# Substitutions in a helical minibinder against Proteophosphoglycan 5

The target is Proteophosphoglycan 5 from Nocardiaceae, and the sequence used here may represent a single domain. Its site, formed from helices and loops, combines aromatic side chains with acidic residues and exposed backbone.

Target sequence: MNRAPLESSPAEMRGRWALCSALTAAQGWPDHSFARDNTWHYDDGGGNWADLRILGPDRAILVGHDHEYSETYYAGAATYFGESETDLLAGVPAWWRDSIEDYIADIDRSGMWIGFVYGFESGVWSRAEYTLPDGFESLKLPAVTHDATVGHLTEFLDGIARDQGVNAVPDARAVAAAIAAGPAVTADQLREMFGPRQVDVDAAVAAARTFG

Starting binder sequence: LAKRLFNLGLMYAKKLKLDVRRYEESGDSSEEGTEELIENLEEAYEQYVEDVKEAIEDYIEANQ

Structure prediction before any mutation:
Amino acid sequence: MNRAPLESSPAEMRGRWALCSALTAAQGWPDHSFARDNTWHYDDGGGNWADLRILGPDRAILVGHDHEYSETYYAGAATYFGESETDLLAGVPAWWRDSIEDYIADIDRSGMWIGFVYGFESGVWSRAEYTLPDGFESLKLPAVTHDATVGHLTEFLDGIARDQGVNAVPDARAVAAAIAAGPAVTADQLREMFGPRQVDVDAAVAAARTFG
Amino acid sequence: LAKRLFNLGLMYAKKLKLDVRRYEESGDSSEEGTEELIENLEEAYEQYVEDVKEAIEDYIEANQ
Repeated sequence: MNRAPLESSPAEMRGRWALCSALTAAQGWPDHSFARDNTWHYDDGGGNWADLRILGPDRAILVGHDHEYSETYYAGAATYFGESETDLLAGVPAWWRDSIEDYIADIDRSGMWIGFVYGFESGVWSRAEYTLPDGFESLKLPAVTHDATVGHLTEFLDGIARDQGVNAVPDARAVAAAIAAGPAVTADQLREMFGPRQVDVDAAVAAARTFG
Repeated sequence: LAKRLFNLGLMYAKKLKLDVRRYEESGDSSEEGTEELIENLEEAYEQYVEDVKEAIEDYIEANQ
């Protein structure tokens, strides 16, 4: 196995992902990012997505795809696209396959394919050995680092203000406080972060809480 | 339903792109090479139509 290009643990990403989800829910898109059961979901709205499956305190699987830049084709996707297969599970521990088998079947039924599978165990993210681009880096998952999350939230806060004609700049202190609160973020903290922007704060609170 | 149809469209567009890329990379612009490309594009379209039909049928079945 190779080291995957992801440093943050699931625990470190929880508050970040919660606030990314609050942001999209506030704008009326609660299905783009959320937590349900043991899975955290992210979709950029353009066909690129990732699911982080929490399997225990020290085990998780990240599965995802970039429809344009994933060049790895696993199983039935290789046949469908007429490409050489990349075995995304080659030489990985058996619990990876055991944990995602039914999930992959569901992905196939939804008209999607996977580009990467990363496993977290003992503080480390790993992947199978291959050299082709798997789409993870081009996906730009916002939760991968604190700075990526701040950039993502800041960009969208600026966009909302622009779209609404509101004269407001992102409040870095409020953004950082919201990320730190994560699933426990309050409506007041979100109102402070959004400022004069008109958004659905209750939807944002609800989305963040799905990560608790 | 709409999400699944959107995803099928992305798969189809990618399939067309890959079929054309392989044709261009082959360097085979002969009549046989070109006919093979056309057949591959036609097969991709037929597969897409079947996938859309299946998605709609599954949706109807699930909502009975």

The 64-residue binder lays its first helix across target residues H67, Y73, Y80, F81 and W113, while its second helix reaches Y80. All structures and outcomes are computed, and none has been confirmed by experiment. Each design is made from, and compared with, the best so far, called the incumbent. Substitutions always refer to the binder.

## L10I and K15I

Both positions lie in the first helix, where L10 rests against target H67 and K15 against target F81. Against the target, the variant is predicted to perform worse than the incumbent, and the starting design is kept.

I10 adds target W113 and I15 adds target Y80, but binder R21 loses its salt bridge to target E71, and binder Q47 leaves Y80. Beta-branched isoleucine may sit less comfortably in the helix, although either substitution could be responsible.

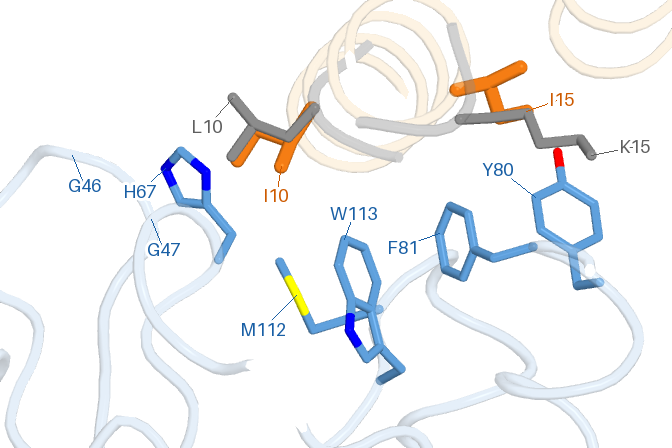
L10I and K15I near target H67, Y80, F81 and W113, with old side chains in gray, new ones in orange and target residues in blue. Each close-up shows one of several predicted models, with close polar atoms joined by dashes; a bond that most other predictions lack is treated as absent in the text.

## K3L and K14I

Binder K3 forms a salt bridge with target D43. K14 lies against target Y73, F81 and W113, hydrogen bonding to Y73 and the backbone of H67 and S70. According to the prediction, these substitutions make the binder far worse at holding the target, and both are dropped.

No reliable binding arrangement emerges. Isoleucine cannot supply the hydrogen bonds of K14, a plausible cause, but the charge at position 3 disappears too.

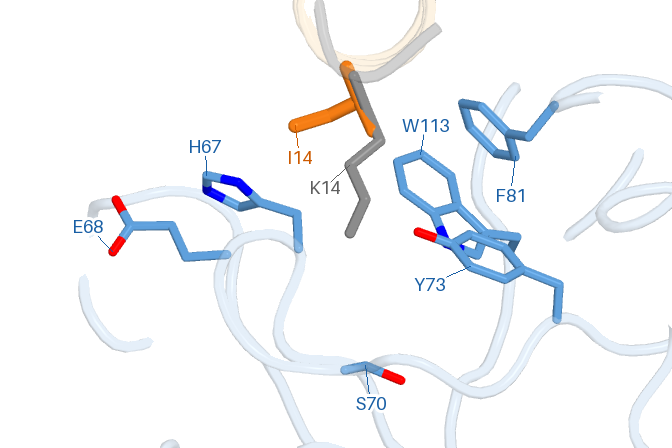
K14I among target H67, S70, Y73, F81 and W113.

## K15F and R22K

Binder K15 touches target F81, while R22 hydrogen bonds to that residue's backbone and pairs with target E83. The substitutions are expected to leave the binder binding far less tightly, so the incumbent stands.

The variant cannot be placed with confidence. Lysine may fail to span backbone and carboxylate as arginine's broad guanidinium group does, or phenylalanine may be too bulky at position 15.

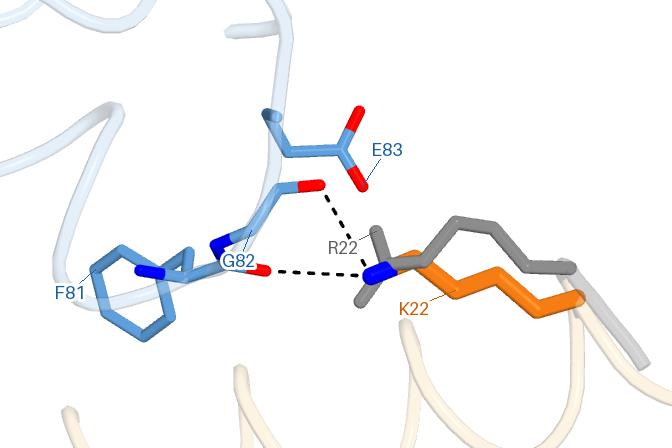
R22K beside target F81, G82 and E83.

## F6L and L18R

In the first helix, F6 covers target G46, and L18 sits against target Y73, F81 and E83. The modelled variant performs worse than the incumbent and is set aside.

L6 has no consistent partner. R18 exchanges its packing for salt bridges with target E71 and E83, while binder R21 loses E71. Binder K14 gains packing against target H67, and K15 a bond to the target Y80 backbone. These gains apparently fail to repay the nonpolar contact lost at one or both substituted positions.

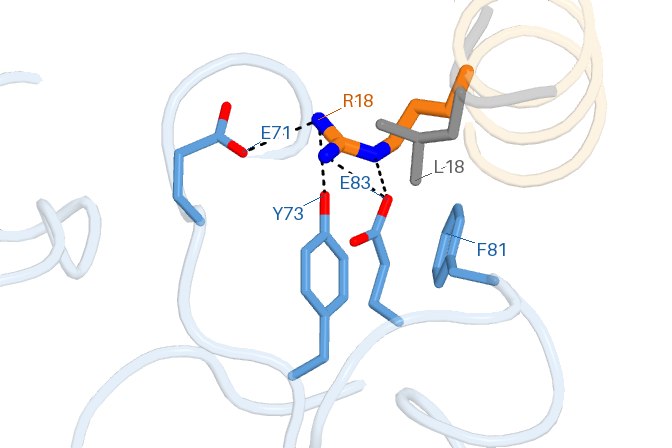
L18R with target E71, Y73, F81 and E83.

## N7L and L10H

Binder N7 hydrogen bonds to the backbone of target S110 and touches G111 and M112; one turn along, L10 meets target H67. In the prediction, the pair makes the binder worse at holding the target, and neither is retained.

L7 keeps only M112, H10 still meets H67, and binder K3 gains a hydrogen bond to target H41. The cost may come from reduced packing at position 7 or a more polar side chain at position 10.

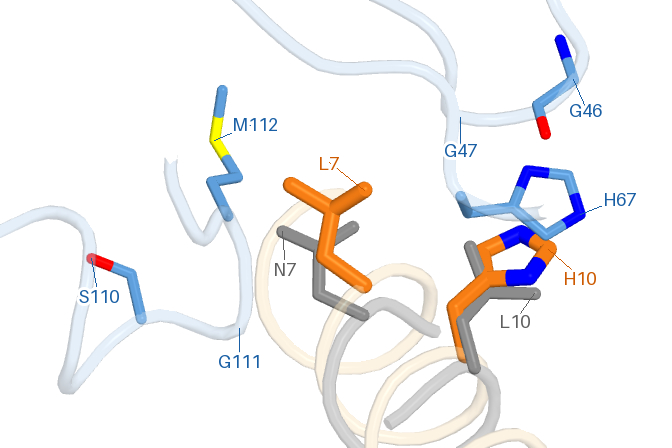
N7L and L10H near target H67, S110, G111 and M112.

## K14Y and R22N

This design replaces binder K14, which bonds to target H67, S70 and Y73, and R22, which engages target F81 and E83. Predicted binding is far less tight, and the incumbent remains.

There is no dependable model of the new contacts. Tyrosine probably cannot reproduce the bonding of lysine's ammonium group, and asparagine is short and uncharged compared with arginine. Their effects cannot be separated.

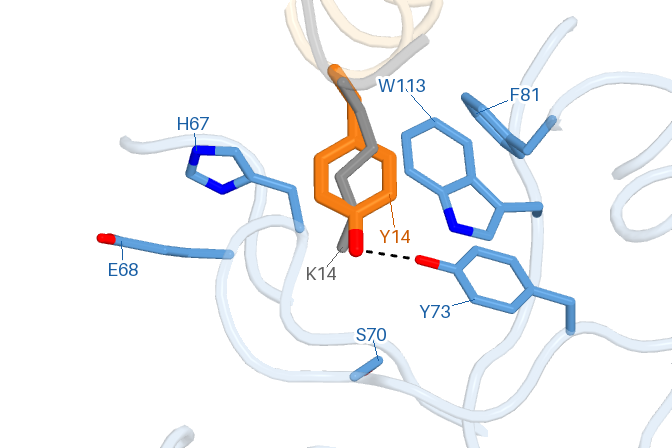
K14Y among target H67, S70, Y73, F81 and W113.

## N7W and L18E

Binder N7 lies along target S110 to M112, and L18 contacts target Y73, F81 and E83. Against the target, the variant is computed to perform far worse than the incumbent and is discarded.

Its position on the target is unresolved. Glutamate would bring a negative charge beside target E83, which seems unfavorable, although the bulk of tryptophan may also contribute.

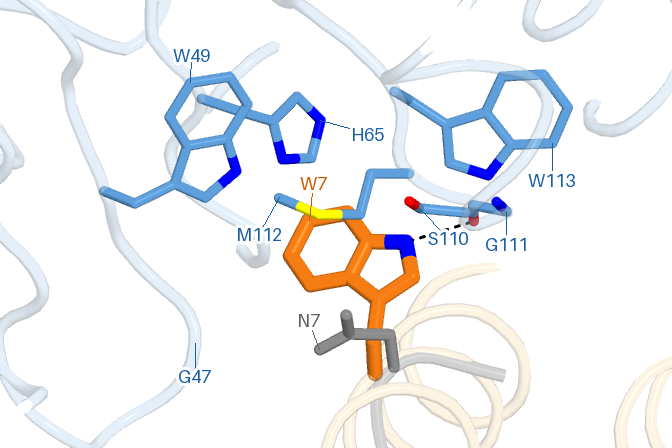
N7W near target G47, W49, S110, G111 and M112.

## L8V and D51N

Both positions are peripheral: L8 in the first helix grazes target G111, and D51 in the second brushes target Y80. According to the prediction, the substitutions make the binder no better or worse at holding the target, so the incumbent is kept.

V8 and N51 remain just as marginal, which probably explains the lack of a clear effect.

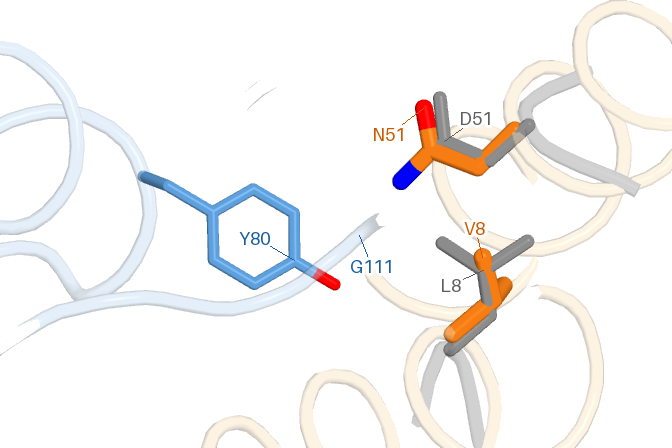
L8V and D51N with target G111 and Y80.

## N7M and Y45F

Binder N7 bonds to the target S110 backbone and touches G111 and M112, whereas Y45 in the second helix has no persistent target contact. The variant is expected to bind about as tightly as the incumbent and is not adopted.

M7 gives up the hydrogen bond and lies against target G47 and M112, while F45 stays unengaged. Binder K15 gains a bond to the target Y80 backbone, but M11 loses target Y80 and K14 loses target W113. The hydrogen bond at position 7 thus appears dispensable when other contacts compensate.

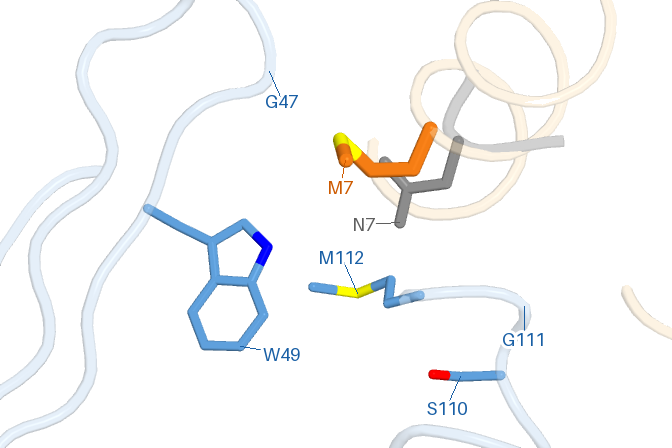
N7M near target G47, S110, G111 and M112.

## K17G and R21N

Further along the first helix, K17 only skims target E68, and R21 forms a salt bridge with target E71. The variant's predicted performance is far worse than the incumbent's, and both substitutions are dropped.

No trustworthy complex is obtained. Removing positive charges near acidic target residues may weaken attraction, and glycine may also destabilize the helix.

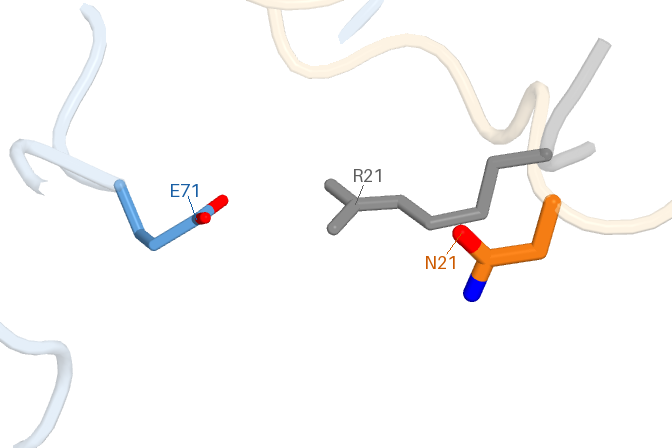
R21N and target E71, with the variant superimposed on the earlier design's pose.

## N7M and K14Y

These substitutions replace binder N7, beside target S110 to M112, and K14, which reaches past the target's aromatic rings to the H67 and S70 backbone. As modelled, they make the binder far worse at holding the target, leaving the incumbent in place.

The new contacts cannot be assigned reliably. Because N7M is tolerated alongside Y45F, suspicion falls on K14Y, whose rigid, neutral ring seems a poor replacement for a slender, charged hydrogen bond donor.

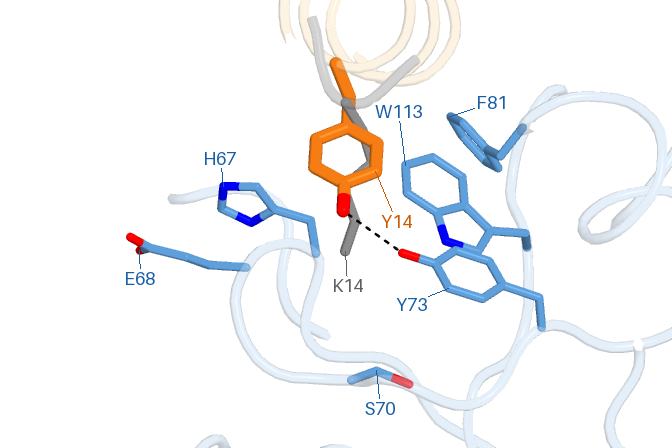
K14Y with target H67, E68, S70, Y73, F81 and W113.

## L10K and M11L

Binder L10 contacts target H67, and its neighbor M11 nestles among target Y80, F81, G111 and W113. The pair is predicted to leave the binder binding less tightly and is not carried forward.

K10 trades H67 for target M112, while L11 keeps the partners of methionine. Binder K14 loses its bond to target S70, and Q47 loses target Y80. The departure from H67 may matter, though leucine's branched shape could also alter the fit.

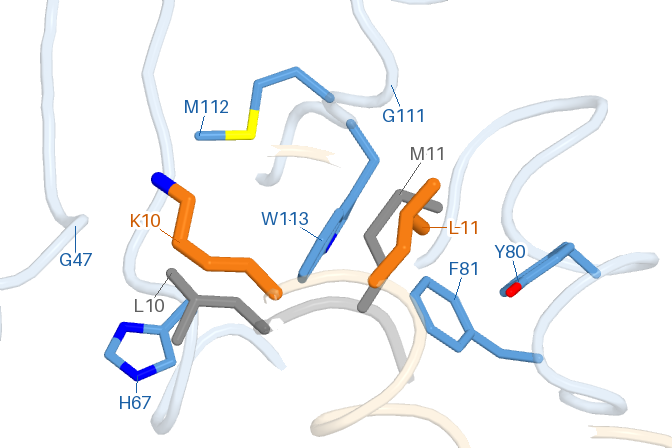
M11L and L10K near target H67, Y80, F81, M112 and W113.

## Y12F and L18F

Binder Y12 makes only glancing contact with target Y80, while L18 fits against target Y73, F81 and E83. Against the target, the variant is predicted to perform far worse than the incumbent and is rejected.

With no credible placement, contacts cannot explain the result. Since Y12F merely removes a peripheral hydroxyl, crowding by phenylalanine at position 18 is one reasonable guess.

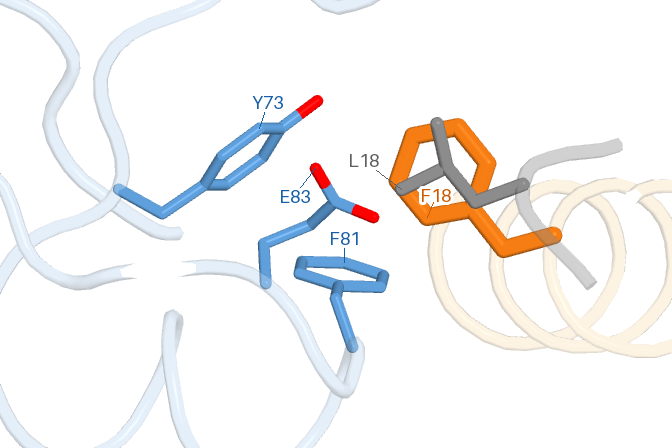
L18F beside target Y73, F81 and E83.

## M11R and Y48H

Binder M11 lies among target Y80, F81, G111 and W113, while Y48 in the second helix has no lasting target contact. According to the prediction, the substitutions make the binder far better at holding the target. This design becomes the incumbent.

R11 keeps the aromatic partners but not G111, H48 remains unengaged, and binder Q47 loses target Y80. These contacts do not explain so large a gain. Arginine may form cation–π interactions with the rings and complement the site's acidity, but an indirect contribution from Y48H cannot be excluded.

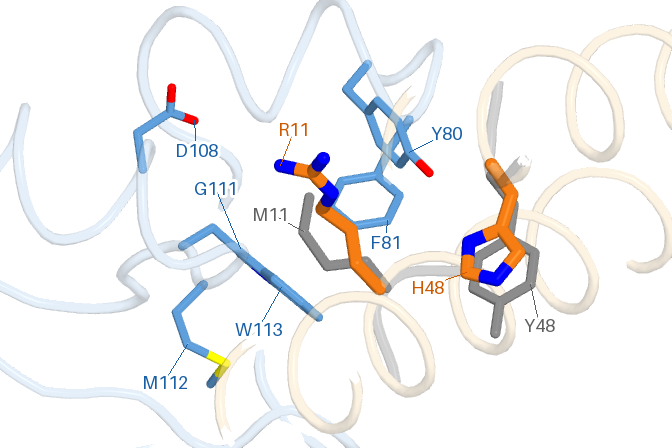
M11R and Y48H with target Y80, F81, D108 and W113.

## K15L and Q47V

In the new incumbent, K15 lies against target Y80 and F81, and Q47 in the second helix scarcely reaches Y80. The substitutions are expected to leave the binder binding more tightly, and both join the incumbent.

L15 keeps both rings, and V47 now presses against Y80. Binder R11 gains a salt bridge with target D108 and a hydrogen bond to the G111 backbone. Binder L10 gains target W113, while L18 loses target Y73. Nonpolar packing around Y80 may seat the binder so that R11 engages more fully, though neither substitution can be credited alone.

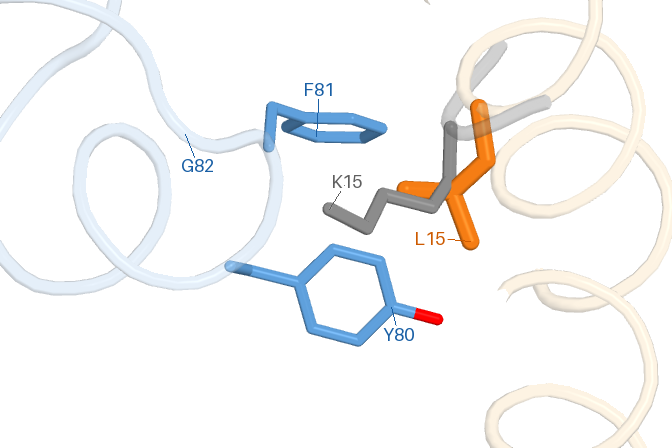
K15L beside target Y80, F81 and G82.

## N7W and R11K

Binder N7 contacts target S110 to M112. R11 lies against target Y80, F81, G111 and W113, pairs with D108, and bonds to the backbone of G111 and M112. The computed variant performs worse than the incumbent and is not kept.

W7 spreads over target G47, W49, G111 and M112 without the S110 hydrogen bond. K11 preserves the packing but lacks arginine's polar contacts, and binder L10 loses target W113. Positive charge alone may therefore be insufficient at position 11, although tryptophan could share the cost.

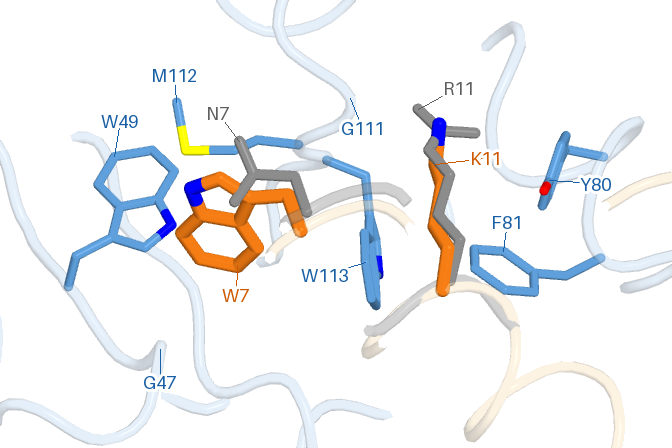
R11K and N7W near target W49, Y80, F81, G111, M112 and W113.

## The combination of M11R, K15L, Q47V and Y48H

The best design overall carries these four substitutions. It is predicted to hold the target far better than the starting design, and its interface is modelled with confidence.

Final binder sequence: LAKRLFNLGLRYAKLLKLDVRRYEESGDSSEEGTEELIENLEEAYEVHVEDVKEAIEDYIEANQ

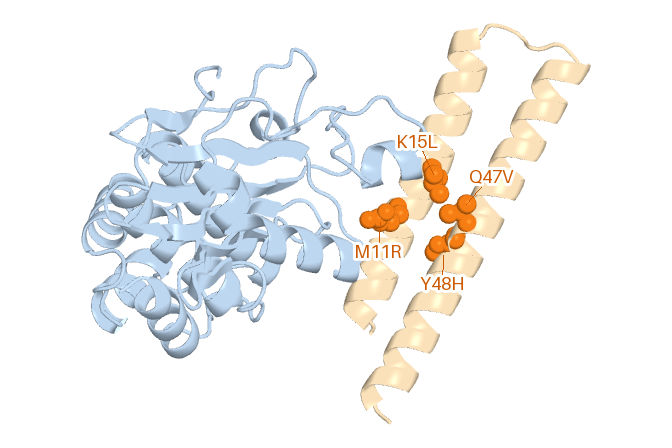
The final complex, with the target in pale blue, the binder in pale orange and side chains that differ from the start as orange spheres.

The predictions favor a first helix that presents long, positively charged side chains between leucines. Arginine at 11 combines aromatic packing with bonds to target D108 and nearby backbone. Lysine at 14 passes the target's rings to reach the backbone of H67, E68 and S70, and arginine at 22 engages target F81, G82 and E83. Leucines at 10, 15 and 18 cover target H67, W113, Y80 and F81, while V47 and D51 meet Y80 from the second helix. Binder R4, F6 and N7 complete the interface, with methionine apparently tolerated at 7.

Because substitutions come in pairs, preferences at single positions remain inferences. Within that limit, the predictions disfavor replacing binder L10, K14 or R22, placing charged or aromatic residues at 18, introducing tryptophan at 7, and exchanging K17 and R21 together for glycine and asparagine. They favor aliphatic packing against the target's rings, combined with basic side chains able to reach the backbone and carboxylates beside them.